Editing a nanobody against a DUF4325 domain protein

The starting design was a nanobody that sat against loops and neighbouring helices of a DUF4325 domain-containing protein from Lactobacillaceae, using its three CDR loops and part of its framework. All structures and effects described here came from computer prediction, and none was confirmed by experiment.

Target sequence: MTSVILVKDIINDSFSPIGGHQLGKEVVTLLKNKKESIVLNFDSIAPFTTLFFNAMFKDISANYNLHELNRIIKVESLGEVDKDTYYRSLNNATEKQEKDKDANK

Starting nanobody sequence: QVQLVESGGGLVQPRGSLRLSCAASGFTSGLIAMSWYRQAPGKEREMVSTITISNGKTNYSDSVKGRFTISRDNAKNTVYLHMNSLKPEDTAVYYCNAAYDDSMPWGQGTQVTVSS

Predicted starting complex, target first:
């Protein structure tokens, strides 16, 4: 079952941690409802920031394994610069999550 | 990087108007957007309006659309919030901020109080 999020309908700004948390909380809600595929559609909204995506992934990583989310979450309509920021933030958050698991061991 | 000073707040009657100013000083390289946020007692800080520096595109929360207007004077590095048709629900501390990729400095805020 695929859920499509039109990001412009969820967030009030694309550059702050507040906007990032708004999107992150919506993604967490869909994951709790056991959606098997999520599409994030970024049509008609830009620019994004590292602050935004870091906040989004912080919310998601609190309860879910980011390494596995690449299979579940698809990204659409994000420009090249913002896409680079998205994946850099995802990779950094994934590495932090893995290191935090190791440190707690 | 940038220092932000808000002014123009005050006490106003319902349906009144105010103009808030946010003067930016210091280094502006890498500035992506300037925005107004507000926080009422016991509530979370919320976006009011934004202006993107590169293209001047504006955005507004639904609660202020049609009543508030954001503008920027590039020569003076100043952002304005023109507030019309004010309601008691607009009572809050209004904060200016500047958005960079990895930081978002804030001003100290200016109080707007709308009373009958």
């Amino acid at each position: 079952m695929t859920s499509v999020i039109l990001v412009k309908d969820i967030i009030n700004d694309s550059f702050s941690p507040i906007g990032g948390h708004q999107l992150g909380k919506e993604v967490v809600t869909l994951l709790k409802n056991k959606k098997e595929s999520i599409v994030l559609n970024f049509d008609s909204i830009a620019p994004f920031t590292t602050l935004f995506f870091n906040a989004m992934f912080k919310d998601i990583s609190a309860n879910y394994n980011l390494h596995e989310l690449n299979r579940i979450i698809k990204v659409e309509s994000l420009g090249e610069v913002d896409k680079d920021t998205y994946y850099r933030s995802l990779n950094n958050a994934t590495e932090k999550q893995e290191k935090d698991k190791d440190a707690n061991k | 990087q940038v220092q932000l000073v808000e002014s123009g707040g005050g006490l106003v009657q319902p349906r009144g108007s105010l103009r808030l100013s946010c003067a930016a000083s210091g280094f502006t390289s890498g500035l992506i957007a300037m925005s107004w946020y507000r926080q009422a007692p016991g509530k979370e800080r919320e976006m009011v309006s934004t202006i993107t520096i590169s293209n001047g595109k504006t955005n507004y929360s639904d609660s202020v659309k049609g009543r508030f207007t954001i503008s920027r004077d590039n020569a003076k590095n100043t952002v304005y919030l023109h507030m019309n048709s004010l309601k008691p629900e607009d009572t809050a501390v209004y904060y200016c901020n500047a958005a960079y990729d990895d930081s978002m400095p804030w001003g100290q805020g200016t109080q707007v109080t709308v009373s009958s």

Residues are numbered sequentially along each chain, without an antibody numbering scheme. The nanobody's Ala33, Thr50, Ala99 and Met104 gathered around the target's loop residue Phe15, while its Ile32 and Thr52 lay against the target's Pro47. Its Asp101 hydrogen-bonded to the target's Thr50 and Leu51, and its framework Tyr37 to the target's Asp13 and Ser16. Each round edited the nanobody and was compared with the parent, the best design up to that point.

Round 1 put serine in place of Asp101 in CDR3, which had packed against the target's Thr50 and hydrogen-bonded with it and with the Leu51 backbone. Predicted affinity decreased sharply, and the edit was dropped. The variant could not be placed reliably on the target. Those two target residues begin a helix, where exposed backbone NH groups welcome a carboxylate, so serine probably lacked the reach and charge to stand in.

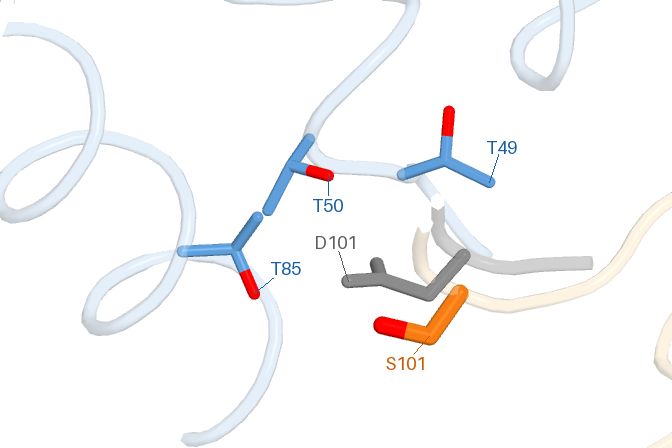
Serine (orange) in place of Asp101 (gray), with the target's Thr49, Thr50 and Thr85 in blue. Dashes in these pictures mark polar contacts in a single prediction; some don't hold up in repeat predictions, and the text doesn't count them.

Round 2 placed phenylalanine at the nanobody's Thr50, a CDR2 residue resting on the target's Phe15. The variant was a better predicted binder and became the parent. The ring touched the target's Asp13 as well as Phe15, and the nanobody's framework Met47 now reached Phe15 too. Closer enclosure of that hydrophobic side chain, partly through Met47, may have supplied the gain.

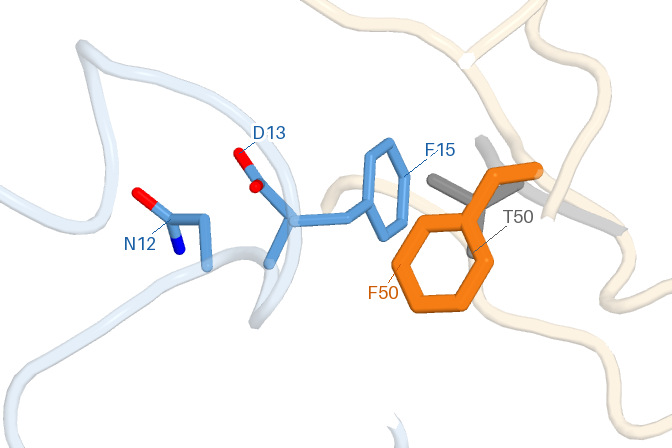
Phenylalanine in place of the nanobody's Thr50, near the target's Asn12, Asp13 and Phe15.

In round 3, isoleucine replaced Asp102, a CDR3 residue that only grazed the target's Leu51. Predicted affinity was essentially unchanged, so the parent stayed. Isoleucine did pack against the target's Thr50, but this contact apparently added little.

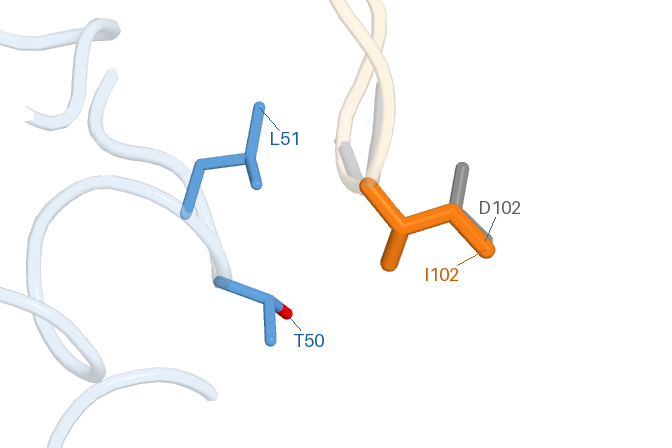
Isoleucine in place of Asp102, beside the target's Thr50 and Leu51.

Round 4 tried valine in place of Ala99, which lay against the target's Phe15 from CDR3. The edit was predicted to boost binding and was carried forward. Valine kept that contact, its two extra methyl groups plausibly filling space beside the ring. Elsewhere, the nanobody's Tyr37 gained packing and a hydrogen bond with the target's Asp13, while Phe50 traded Asp13 for the target's Pro47.

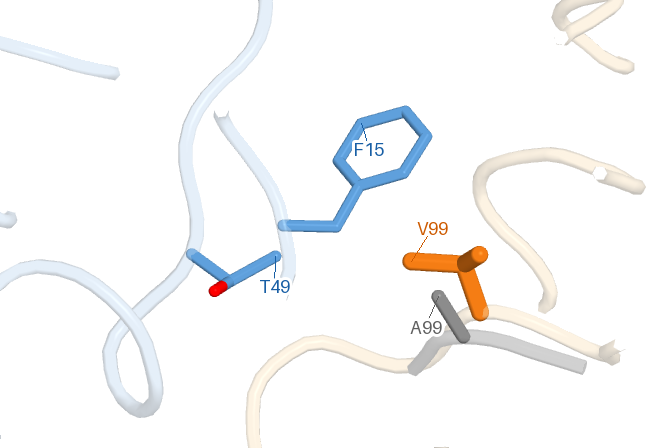
Valine in place of Ala99, with the target's Phe15 and Thr49.

Leucine took the place of Tyr100 in round 5. This CDR3 tyrosine had only brushed the target's Thr49 and Leu51. The predicted effect was negative, and tyrosine was retained. Leucine brushed Thr49 alone, and the nanobody's Ile32 gained contact with the target's Pro47. Such small changes explain little, though an aromatic ring may help support the loop.

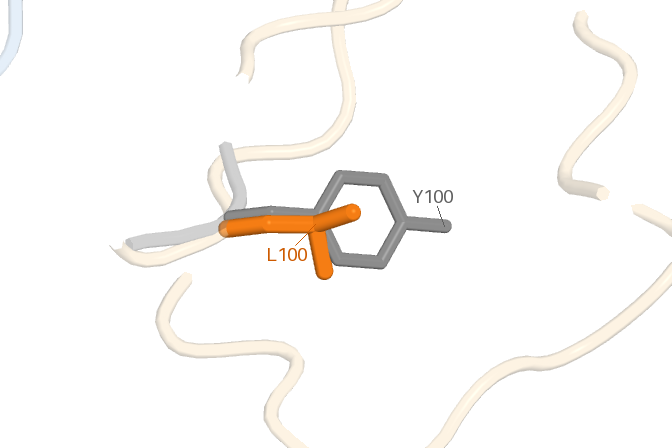
Leucine in place of Tyr100, with no target residue near enough to be drawn.

Round 6 returned threonine to the place of Phe50, which by then contacted the target's Phe15 and Pro47. The result was a much poorer predicted binder and was discarded. Threonine touched only Phe15. Although the nanobody's Ile32 picked up Pro47, its Met47 left Phe15 and its Tyr37 stopped packing on Asp13, suggesting that the cost spread to neighbouring residues.

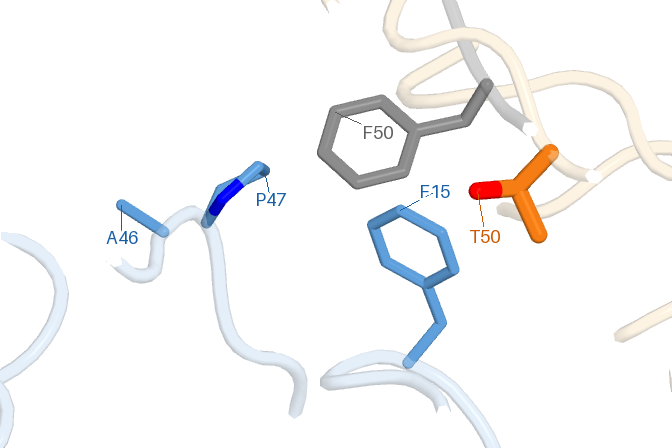
Threonine in place of Phe50, with the target's Phe15, Ala46 and Pro47.

Round 7 put tryptophan in place of the same Phe50, between the target's Phe15 and Pro47. Predicted affinity decreased, and the parent stood. Tryptophan kept only the Phe15 contact. The nanobody's Asn59 gained a hydrogen bond to the backbone of the target's Asn12, but Met47 again lost Phe15, perhaps because the larger ring disturbed the local fit.

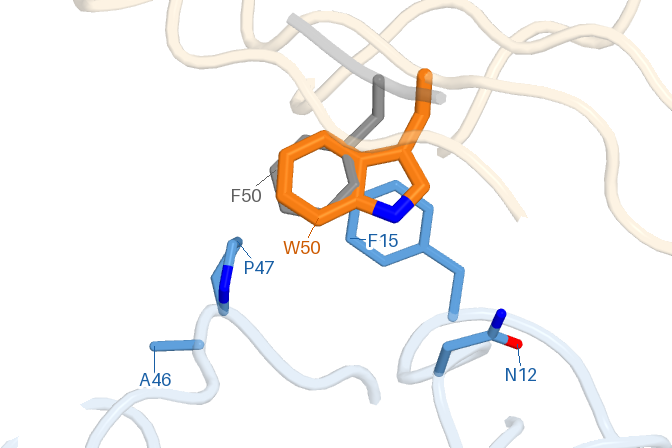
Tryptophan in place of Phe50, with the target's Asn12, Phe15, Ala46 and Pro47.

Round 8 revisited Asp102, at the fringe of the target's Leu51, with leucine. The predicted effect was neutral, and the edit was not kept. Like isoleucine, leucine packed on the target's Thr50, reinforcing the impression that hydrophobic bulk had little to offer here.

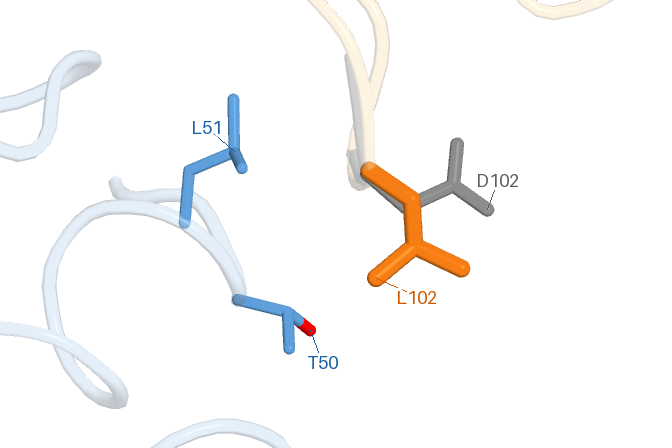
Leucine in place of Asp102, beside the target's Thr50 and Leu51.

In round 9, serine replaced Phe50, the ring touching the target's Phe15 and Pro47. Predicted affinity held about level, and phenylalanine remained. Serine touched Phe15, while the nanobody's Ile32 took up Pro47. Side-chain size therefore could not explain the results at this position. One possible clue was that the nanobody's Met47 stayed on Phe15 with serine and phenylalanine, but not with threonine or tryptophan.

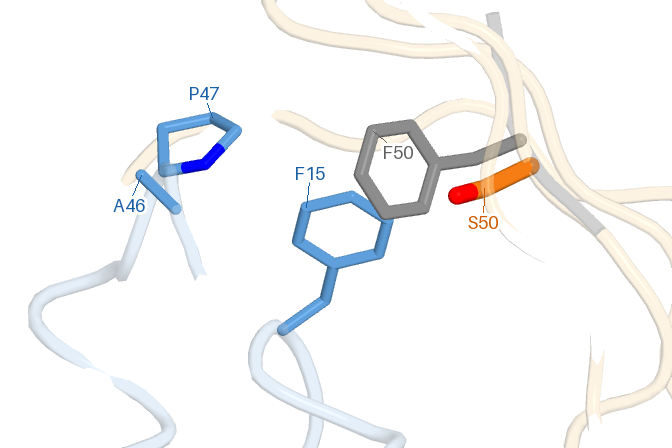
Serine in place of Phe50, with the target's Phe15, Ala46 and Pro47.

Round 10 combined isoleucine in place of Leu31, isoleucine in place of Thr52, phenylalanine in place of Tyr100 and arginine in place of Ser103. Leu31 in CDR1 had no consistent contact, and Thr52 in CDR2 lay on the target's Pro47. Tyr100 skimmed the target's Thr49 and Leu51, and Ser103 skimmed Leu51. Predicted affinity increased, and all four edits entered the parent. Ile52 bridged Phe15 and Pro47, while the other three stayed as peripheral as before. The nanobody's Ile32 gained Pro47, Phe50 moved from Pro47 to Asp13, and Tyr37 lost its hold on Asp13. A nonpolar side chain should suit the space between two hydrophobic rings, but no edit could be credited individually.

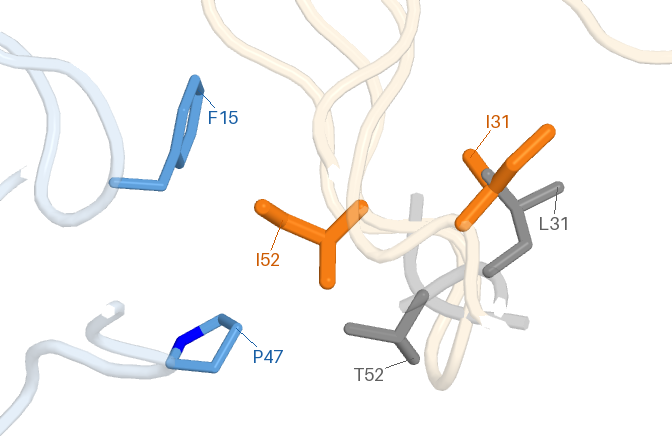
Isoleucines in place of Thr52 and Leu31, with the target's Phe15 and Pro47.

Round 11 introduced threonine in place of Phe50, glycine in place of Phe100, valine in place of Arg103 and leucine in place of Met104. Phe50 had touched the target's Asp13 and Phe15, and Met104 its Ser16 and Pro17, while the other two made only glancing contact around Leu51. The set was predicted to diminish binding greatly and was rejected. No dependable binding arrangement emerged. Threonine had already been costly alone, and glycine may have loosened CDR3, but their shares could not be separated.

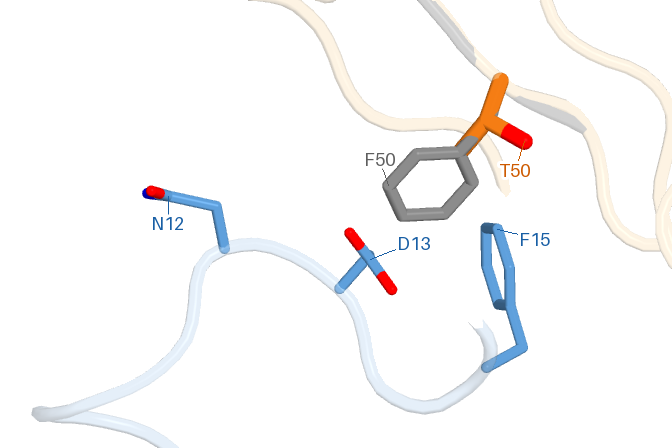
Threonine in place of Phe50, overlaid on the parent's pose near the target's Asn12, Asp13 and Phe15.

Round 12 rewrote CDR3 with leucine in place of Phe100, glutamate in place of Asp101, proline in place of Asp102 and leucine in place of Met104. Asp101 had bonded to the target's Thr50 and Leu51, positions 100 and 102 had grazed Leu51, and Met104 had rested on Ser16 and Pro17. The predicted effect was strongly negative, leaving the parent in place. The nanobody shifted on the target. Glu101 still bonded to Thr50, but the backbone-to-backbone bonds were gone. Leu100 made no lasting contact, Pro102 made only faint ones, and Leu104 lay on the target's Phe15, Ser16 and Leu51. Together the edits probably pulled the loop out of register with the helix.

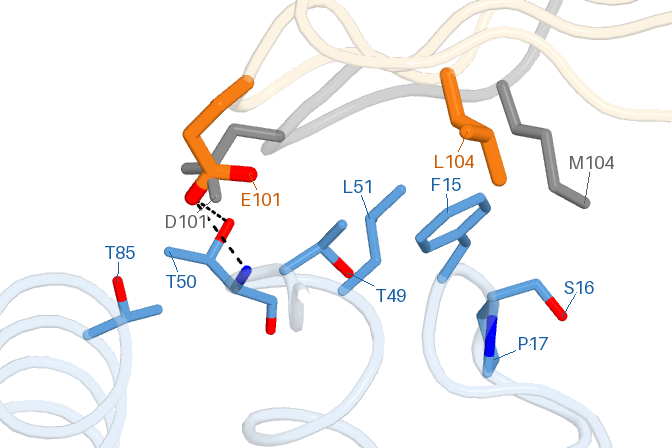
Glutamate in place of Asp101 and leucine in place of Met104, with target residues including Phe15, Ser16, Thr50 and Leu51.

Round 13 brought arginine in place of Ser54, aspartate in place of Gly56, valine in place of Arg103 and leucine in place of Met104. The first two, in CDR2, had no regular target contact. Arg103 had brushed the target's Leu51, and Met104 had covered Ser16 and Pro17. This was a far poorer predicted binder and was set aside. The new CDR2 residues remained out of contact, and Val103 still only brushed Leu51. Leu104 kept Ser16 without Pro17, and the nanobody's Ile52 lost Phe15, though its Tyr37 regained a bond to Asp13. Thinner hydrophobic packing may have mattered, but the responsible edit was unclear.

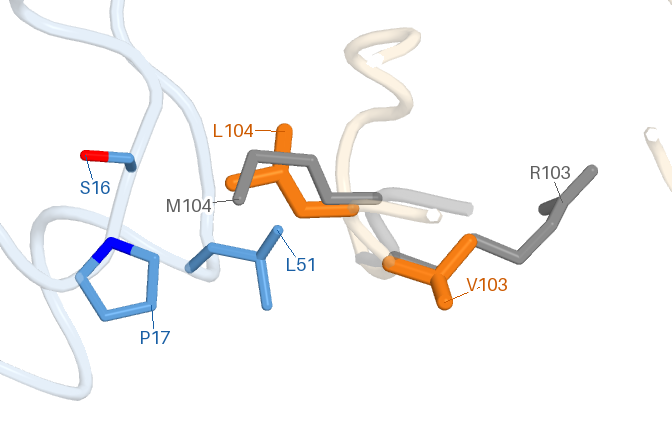
Leucine in place of Met104 and valine in place of Arg103, with the target's Ser16, Pro17 and Leu51.

Round 14 tested proline in place of Val99, against the target's Phe15. Predicted affinity decreased steeply, so valine stayed. Proline still touched Phe15, and the nanobody's Met104 gained the target's Leu51, so the contacts did not account for the drop. Proline's constrained backbone and missing NH may have distorted the base of CDR3.

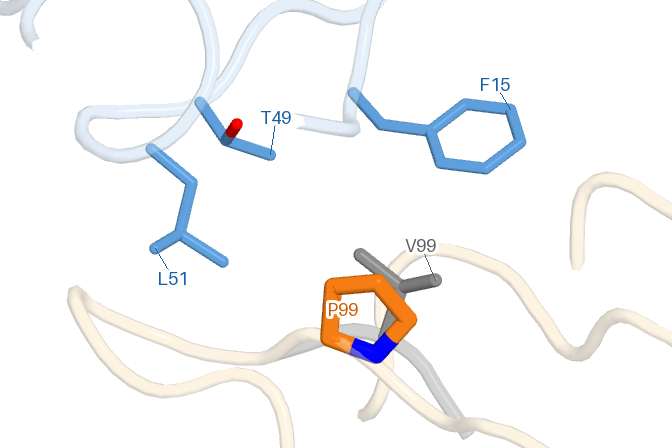
Proline in place of Val99, with the target's Phe15, Thr49 and Leu51.

In round 15, aspartate replaced Ala33, the small CDR1 residue against the target's Phe15. The edit was predicted to diminish binding severely and was abandoned. The prediction settled on no trustworthy pose. A carboxylate pressed against a hydrophobic ring would give up water without gaining a partner, a likely source of the penalty.

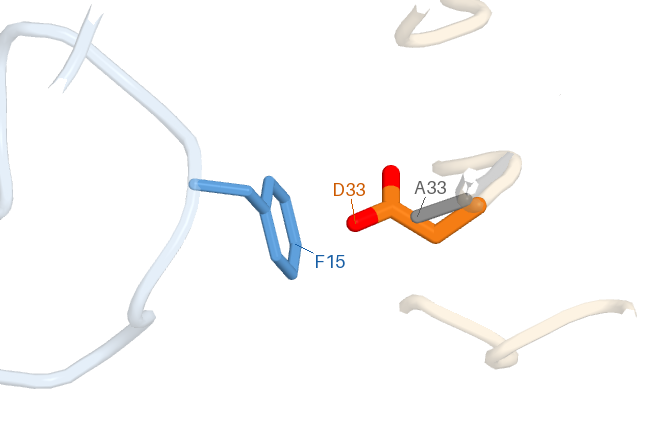
Aspartate in place of Ala33, overlaid on the parent's pose beside the target's Phe15.

Round 16 put glutamate alone in place of Asp101, the hydrogen-bonding partner of the target's Thr50 and Leu51. The variant was a much poorer predicted binder, and aspartate was kept. Glutamate still bonded to Thr50, packed on the target's Thr49 and reached its Thr85, but lost the backbone bond to Leu51 and the packing on Thr50. With the charge preserved, the extra methylene presumably spoiled the fit at the helix start.

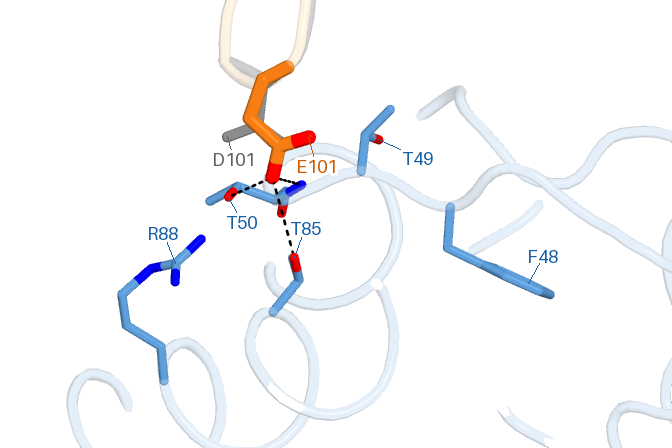
Glutamate in place of Asp101, with target residues including Thr49, Thr50, Thr85 and Arg88.

Round 17 combined methionine in place of Phe50, isoleucine in place of Val99, leucine in place of Asp101 and tryptophan in place of Met104. The first two had contacted the target's Phe15, Asp101 its Thr50 and Leu51, and Met104 its Ser16 and Pro17. The predicted effect was heavily negative, and the parent was unchanged. No convincing complex was found. Leucine's side chain cannot form aspartate's hydrogen bonds, a plausible cause, though the other edits may have contributed.

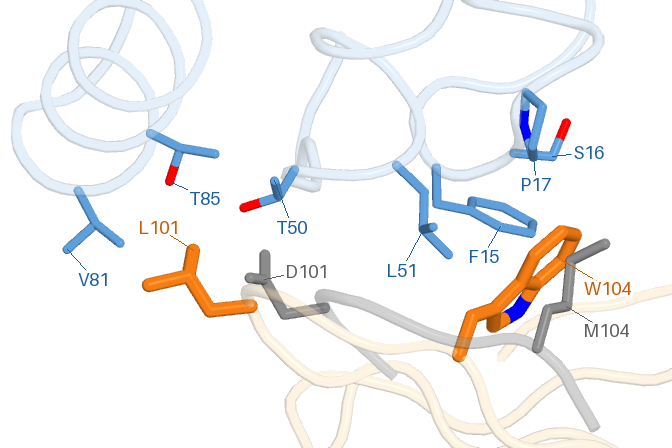
Leucine in place of Asp101 and tryptophan in place of Met104, with target residues including Ser16, Pro17, Thr50 and Leu51.

The best design overall came from round 10 and carried Ile31, Phe50, Ile52, Val99, Phe100 and Arg103. It was a far better predicted binder than the start, with a confidently modelled interface.

Final nanobody sequence: QVQLVESGGGLVQPRGSLRLSCAASGFTSGIIAMSWYRQAPGKEREMVSFIIISNGKTNYSDSVKGRFTISRDNAKNTVYLHMNSLKPEDTAVYYCNAVFDDRMPWGQGTQVTVSS

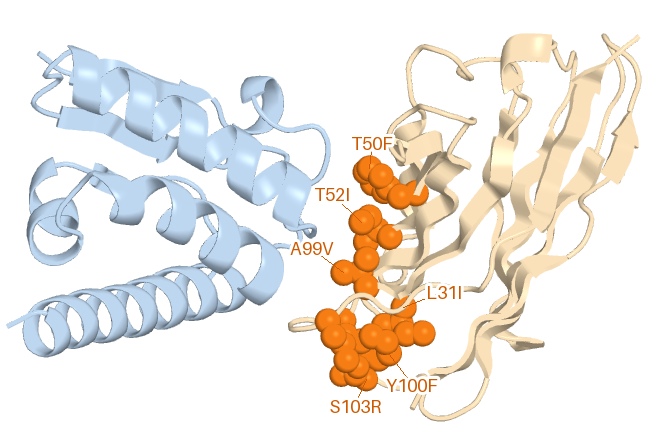
The final complex, with the target pale blue, the nanobody pale orange and the side chains changed from the start as orange spheres.

For this target, the predictions favored a nonpolar enclosure around its Phe15, built from the nanobody's Ala33, Met47, Phe50, Ile52 and Val99, with Ile32 and Ile52 covering the target's Pro47. They also favored aspartate at nanobody position 101, bonded to the helix start at the target's Thr50 and Leu51, where neither serine nor glutamate could substitute. Position 50 preferred phenylalanine to threonine or tryptophan, though serine did about as well. An aromatic residue at 100 looked safer than leucine, and keeping Met104 over the target's Ser16 and Pro17 seemed prudent, although it was never edited alone. Hydrophobic edits at 102 brought no predicted gain, while aspartate at 33 and proline at 99 were changes to avoid.